The target is an Rrf2 family transcriptional regulator from unclassified Chloroflexota.

Target sequence: MRLELTRRGDYGVRAMLALAAHDGPARLSVPRISSAMQIPERFLPRVMADLTRAGLVDGRAGRTGGYRLARPAATITLLDVIHAVEPEPDSRSCILRGGPCGLDGRCSVHEAFTDAREAMLQRLDTVSLDDVAVTRGA

Starting minibinder: SDEEEEEVKRLRRAERMFFRFAFGLVDQILEYAPDDDPEAVKKLRDLRDELEDILKKFKKALEKVLRERRKKNG

All structures and binding outcomes here are computed predictions, and none has been measured in an assay.

Relative to the starting design, our first reference, would phenylalanine in place of the binder's Leu51 be expected to raise or lower binding?

Result: Raise it, most likely. From the binder's second helix, leucine rests on the target's Met120, while phenylalanine also reaches Leu124. The larger ring probably covers this nonpolar patch more fully. This mutant becomes the reference.

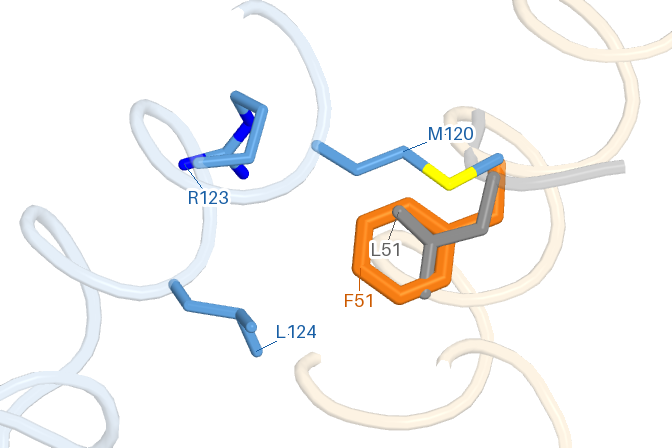
Phenylalanine in place of Leu51 near Met120, Arg123 and Leu124, with the old side chain gray, the new one orange and target residues blue. In every panel, a dashed line is a polar contact in that particular model; the description keeps to bonds found in a majority of the models.

Does the mutant with methionine in place of Leu44 gain or lose affinity?

Result: Neither; predicted affinity is conserved. Both hydrophobic side chains meet the target's Val132 from the second helix and seem to serve equally well. Leu44 stays.

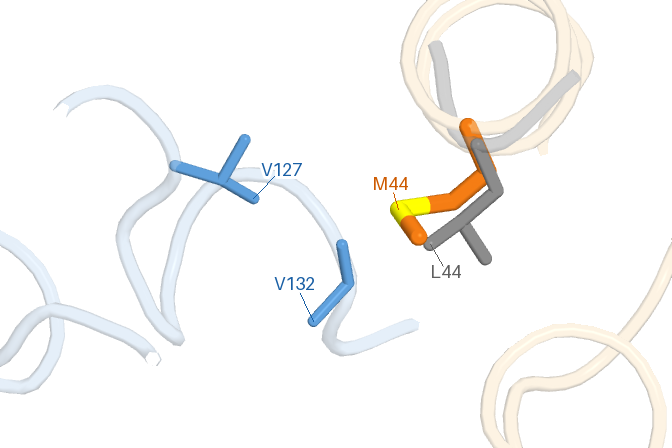
Methionine in place of Leu44, with the target's Val127 and Val132.

Weaker or stronger: the binder with lysine in place of Arg20?

Result: Neither, by prediction. On the first helix, arginine forms a salt bridge with the target's Glu4, whereas lysine finds no lasting partner. That bridge appears to be worth little. The reference is unchanged.

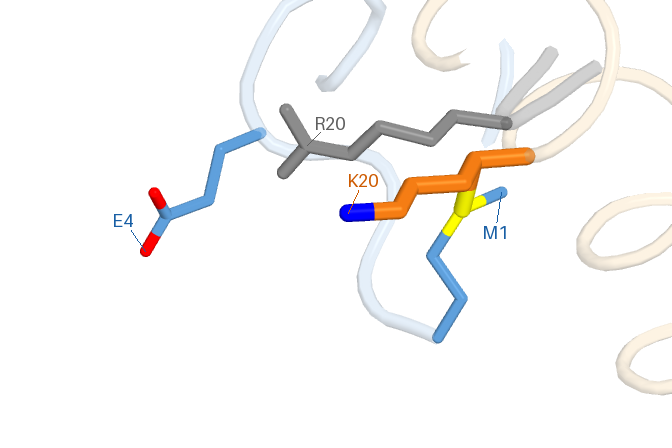
Lysine in place of Arg20, with the target's Met1 and Glu4.

Does isoleucine in place of Ala22 leave binding intact?

Result: Yes, and it improves predicted binding. This first-helix alanine sits against the target's Met120; isoleucine only grazes Met120, Leu121 and Leu124. Nearby, though, the binder's Glu15 and Phe19 now meet the target's Phe113, and Phe19 also reaches Ala116, so the added bulk may help by reseating the helix. The edit joins the reference.

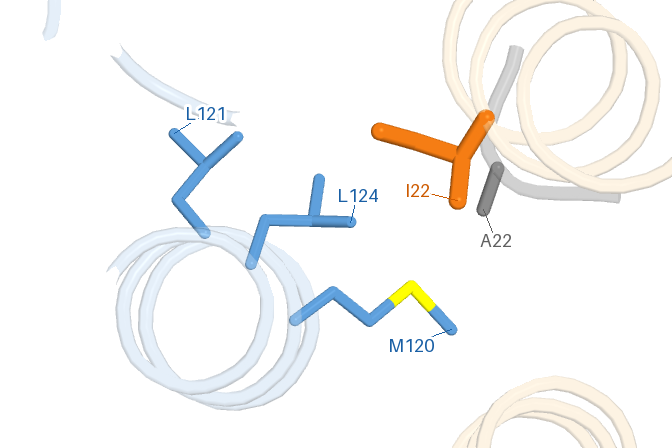
Isoleucine in place of Ala22, with the target's Met120, Leu121 and Leu124.

Would lysine in place of Arg10, tyrosine in place of Arg20, tryptophan in place of Pro34 and methionine in place of Asp37 together compromise the binder's hold?

Result: Yes, likely by a large margin. In the loop between the helices, Pro34 lies against the target's Val134, but tryptophan makes no stable contact, and Met37 merely brushes the target's Ala133 and Thr135. The first-helix edits offer little contact. Losing a rigid proline may unsettle the loop, though no edit can be singled out. None is kept.

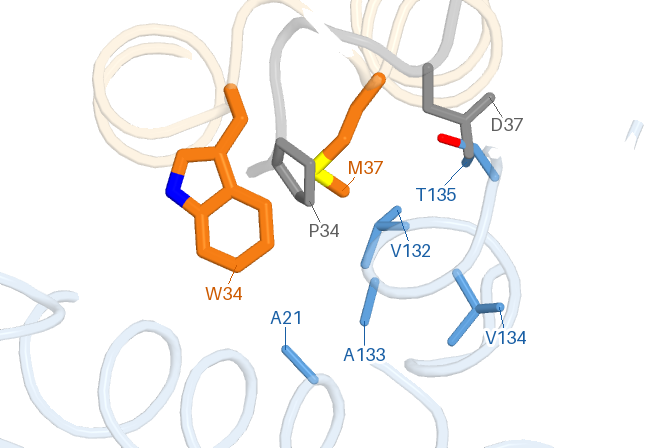
Tryptophan in place of Pro34 and methionine in place of Asp37, near the target's Val132 through Thr135.

Could methionine in place of Leu62 give the binder a tighter hold?

Result: No, the modelled hold stays similar. Late in the second helix, either residue supplies a nonpolar surface for the target's Val109. Leu62 remains.

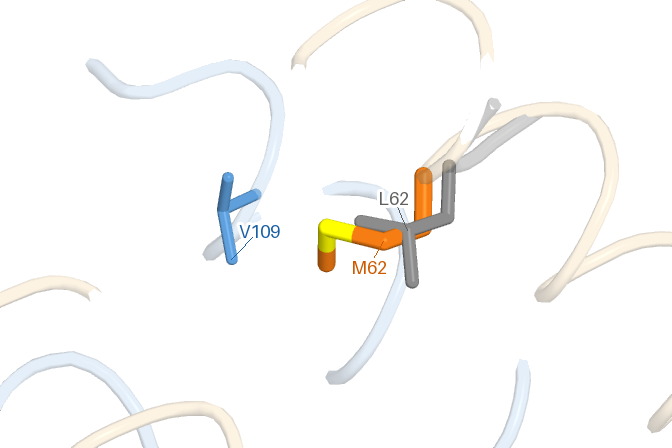
Methionine in place of Leu62, with the target's Val109.

Relative to the reference, would isoleucine in place of Phe51 be expected to raise or lower binding?

Result: Lower it sharply, most likely. The ring spans the target's Met120, Arg123 and Leu124, while isoleucine reaches only Met120. The binder's Glu15 and Phe19 also come away from the target's Phe113. As with leucine earlier, hydrophobicity without reach seems insufficient. Phe51 stays.

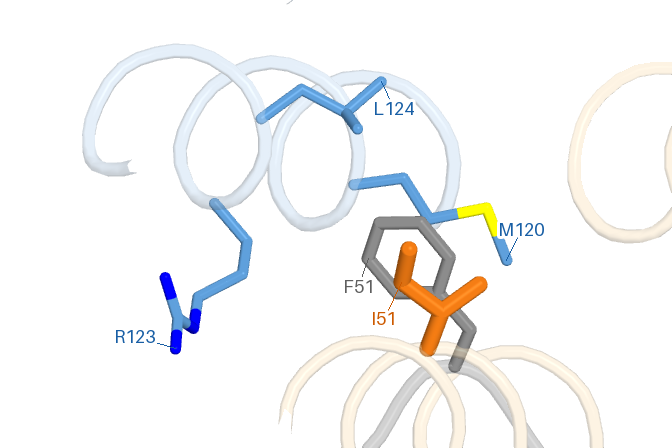
Isoleucine in place of Phe51, with the target's Met120, Arg123 and Leu124.

Does the mutant with methionine in place of Phe18 gain or lose affinity?

Result: It loses a great deal of predicted affinity. This first-helix phenylalanine lies against the target's Phe113, Arg117 and Leu121. Methionine trades Leu121 for Ala116, and the binder's Phe19 loses Phe113. A flexible chain probably fills this site less well than a flat, rigid ring. Phe18 is retained.

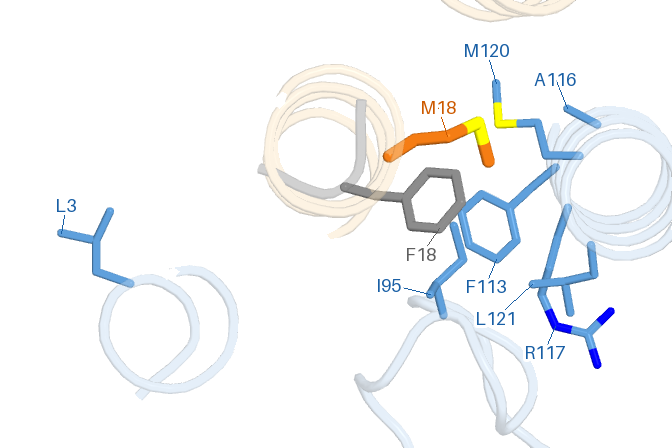
Methionine in place of Phe18, with target residues including Phe113, Ala116, Arg117 and Leu121.

Weaker or stronger: the binder with tryptophan in place of Phe21, alanine in place of Gly24, valine in place of Gln28 and glutamine in place of Gly74?

Result: Stronger, by prediction. On the first helix, tryptophan gives up the target's Leu5 but keeps Ile82, extends to Glu88 and Pro89, and adds a hydrogen bond to Glu86, which phenylalanine's side chain cannot make. Alanine meets the target's Glu4 and Leu5, where glycine had no steady contact. Valine exchanges a hydrogen bond to the target's Asp10 for packing against Arg2, Leu5 and Val13. The terminal Gln74 stays clear of the target. Better coverage plausibly explains the gain, but the credit belongs to the group, and all four edits enter the reference.

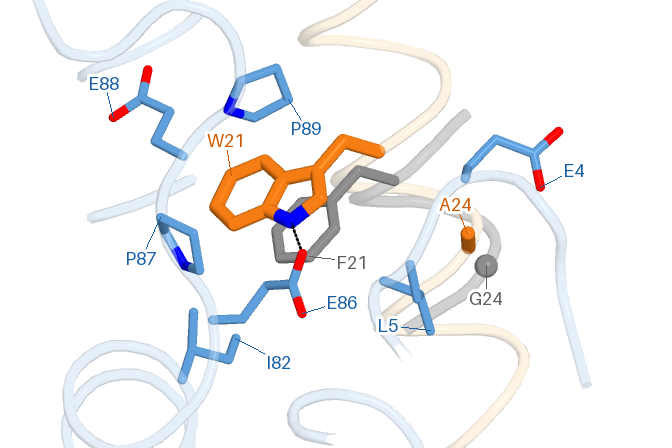
Tryptophan in place of Phe21 and alanine in place of Gly24, with target residues including Glu4, Leu5, Ile82, Glu86 and Pro89.

Does glutamine in place of Arg20 leave binding intact?

Result: Yes, essentially untouched in the model. Arginine by now only skims the target's Glu4, and glutamine settles against it. Positive charge appears dispensable here. The reference keeps Arg20.

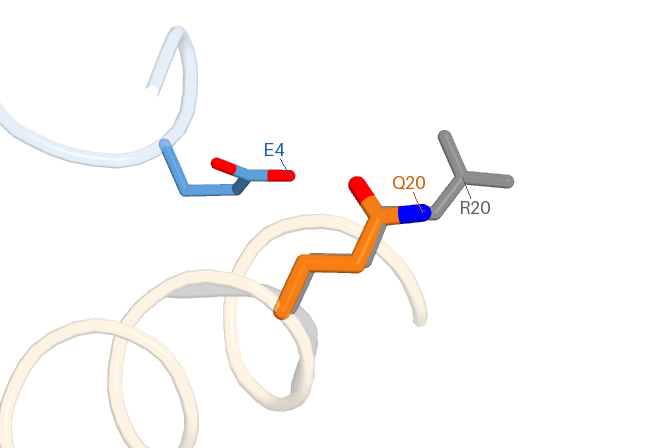
Glutamine in place of Arg20, with the target's Glu4.

Would aspartate in place of Glu15, alanine in place of Phe51, phenylalanine in place of Ile54 and glutamate in place of Ala61 compromise the hold?

Result: Yes, likely severely. The shorter Asp15 loses the target's Phe113, and Ala51 loses Arg123 and Leu124. Along the second helix, Phe54 only repeats isoleucine's contacts with the target's Ala116, Ala119 and Met120, while Glu61 adds a hydrogen bond to Ser108. The binder shifts position. Removing the ring at 51 is a likely contributor, given the isoleucine mutant. The set is dropped.

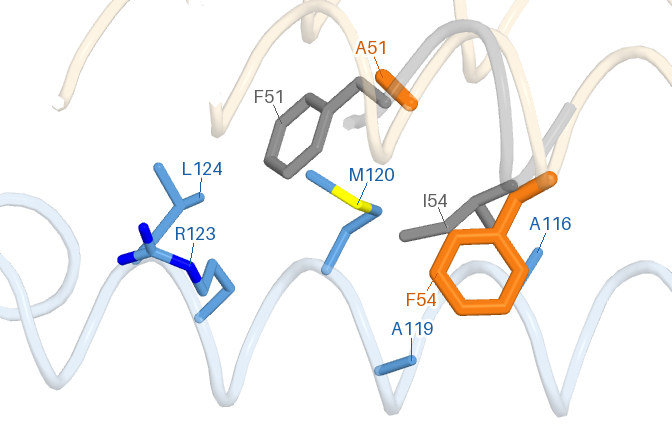
Phenylalanine in place of Ile54 and alanine in place of Phe51, with the target's Ala116, Ala119, Met120, Arg123 and Leu124.

Could leucine in place of Glu15, lysine in place of Ala24, glutamate in place of Asp36 and phenylalanine in place of Leu44 tighten the hold?

Result: No, the predicted hold is far looser. Lys24 forms a salt bridge with the target's Asp10 but abandons Glu4 and Leu5. Leu15 adds the target's Ile95, Phe44 adds Val127, and Glu36 in the loop hardly engages. The binder moves, and its Met17, Phe18 and Trp21 lose contacts with the target's Glu88–Pro89 loop, which may outweigh the additions. The reference stands.

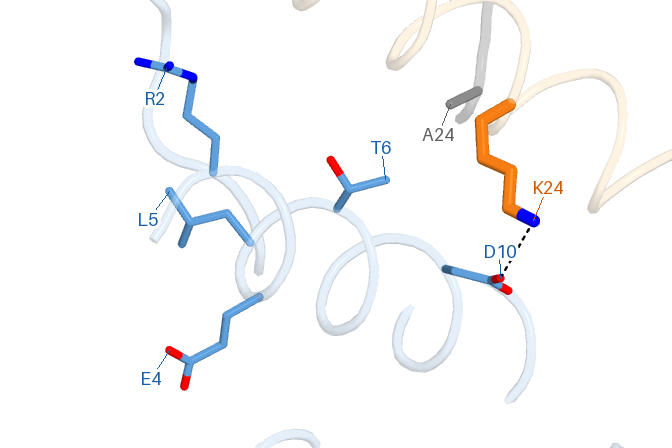
Lysine in place of Ala24, with target residues including Glu4, Leu5 and Asp10.

Would alanine in place of Glu7, methionine in place of Phe18, serine in place of Tyr32 and isoleucine in place of Val65 be expected to raise or lower binding?

Result: Lower it greatly, most likely. At the end of the first helix, Tyr32 hydrogen-bonds to the target's Arg14 and leans on Met37; the small serine loses the bond and most of the packing. Met18, already costly alone, lets go of the target's Glu88. Position 7 remains marginal, Ile65 keeps the target's Val109, and the binder sits differently. Losing both rings probably hurts. Nothing is carried forward.

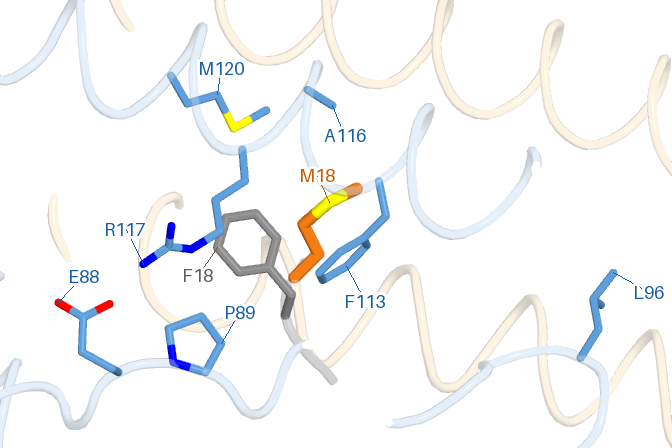
Methionine in place of Phe18, with target residues including Glu88, Phe113 and Arg117.

Does the mutant with leucine in place of Ala14, aspartate in place of Glu15, phenylalanine in place of Leu44 and glutamine in place of Glu50 gain or lose affinity?

Result: It loses heavily in predicted affinity. Asp15 again misses the target's Phe113, and neutral Gln50 turns a second-helix salt bridge with Arg123 into a hydrogen bond. Leu14 reaches the target's Ile95 and Phe44 reaches Val127, apparently without compensating. The blame cannot be divided, and the reference stays.

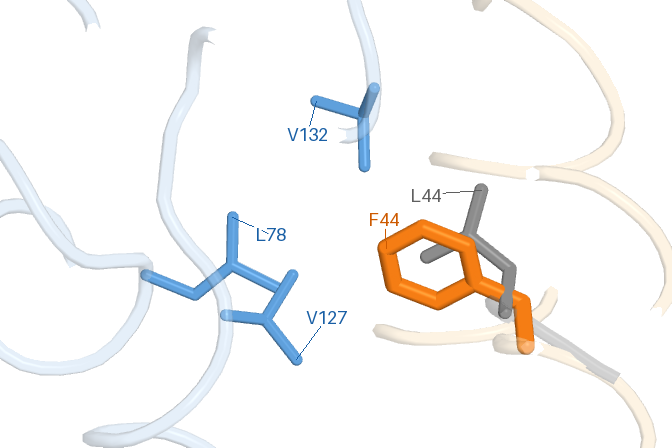
Phenylalanine in place of Leu44, with the target's Leu78, Val127 and Val132.

Weaker or stronger: the binder with phenylalanine in place of Leu47?

Result: Much weaker, by prediction. This second-helix leucine rests on the target's Arg123, and phenylalanine adds Leu78, Leu124 and Val127, so the local contacts do not explain the loss. Elsewhere, the binder's Ala40 leaves the target's Val132 and Met17 leaves Pro89, suggesting that the ring may wedge the partners apart. Leu47 stays.

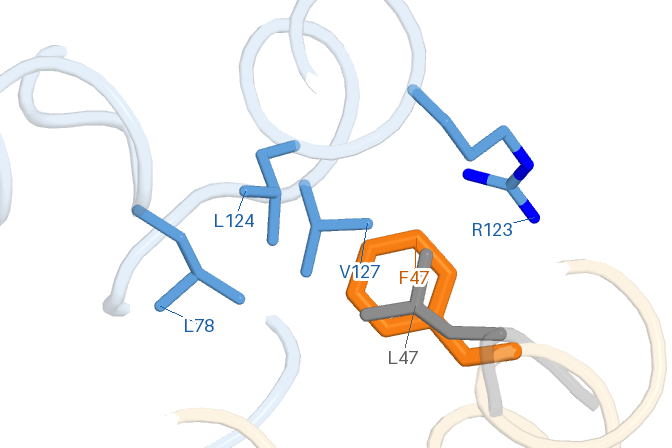
Phenylalanine in place of Leu47, with the target's Leu78, Arg123, Leu124 and Val127.

Do glutamine in place of Glu15, phenylalanine in place of Trp21, proline in place of Glu50 and threonine in place of Val65 leave binding intact?

Result: No, they badly impair predicted binding. Gln15 loses the target's Phe113. Phe21 regains Leu5 but forfeits Glu88, Pro89 and the hydrogen bond to Glu86. Pro50 removes the salt bridge to the target's Arg123 and may kink the second helix, while Thr65 keeps Val109 but loses Gly105. The binder shifts, and any of these edits could contribute. All are discarded.

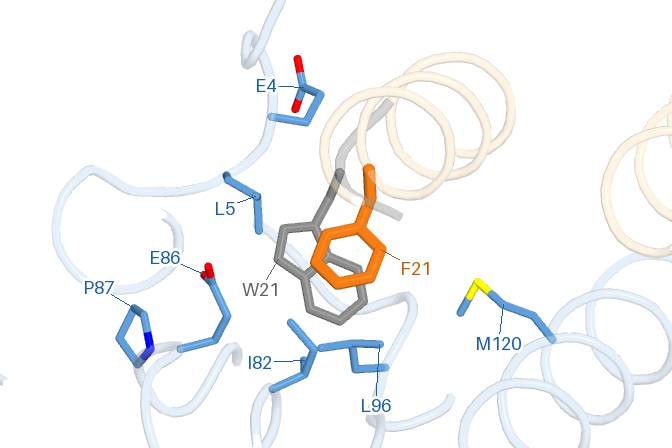
Phenylalanine in place of Trp21, with target residues including Leu5, Ile82 and Glu86.

The best design overall carries Trp21, Ile22, Ala24, Val28, Phe51 and Gln74. It is predicted to bind far better than the start, with a confidently modelled interface.

Final sequence: SDEEEEEVKRLRRAERMFFRWIFALVDVILEYAPDDDPEAVKKLRDLRDEFEDILKKFKKALEKVLRERRKKNQ

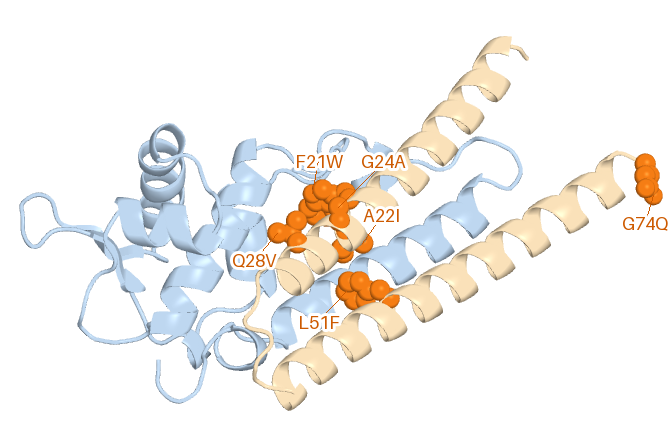
The final complex, with the target pale blue, the binder pale orange and side chains that differ from the start as orange spheres.

For this target, the predictions favor a binder that covers the helix running from Phe113 to Leu124 with well-fitted hydrophobic side chains. The clearest preferences are for phenylalanine at binder positions 18 and 51 and isoleucine over alanine at 22. Trp21 against the target's Glu86–Pro89 loop, with compact Ala24 and Val28 near its Leu5, is favored as a set.

Binder positions 44 and 62 accept leucine or methionine, and position 20 accepts arginine, lysine or glutamine. Glu15, Tyr32, Pro34 and Glu50 are sensible to keep, although they were changed only alongside other residues. The predictions argue against replacing the rings at 18 and 51 with aliphatic chains, and against adding a ring at 47, where touching more of the target comes with a much weaker modelled hold.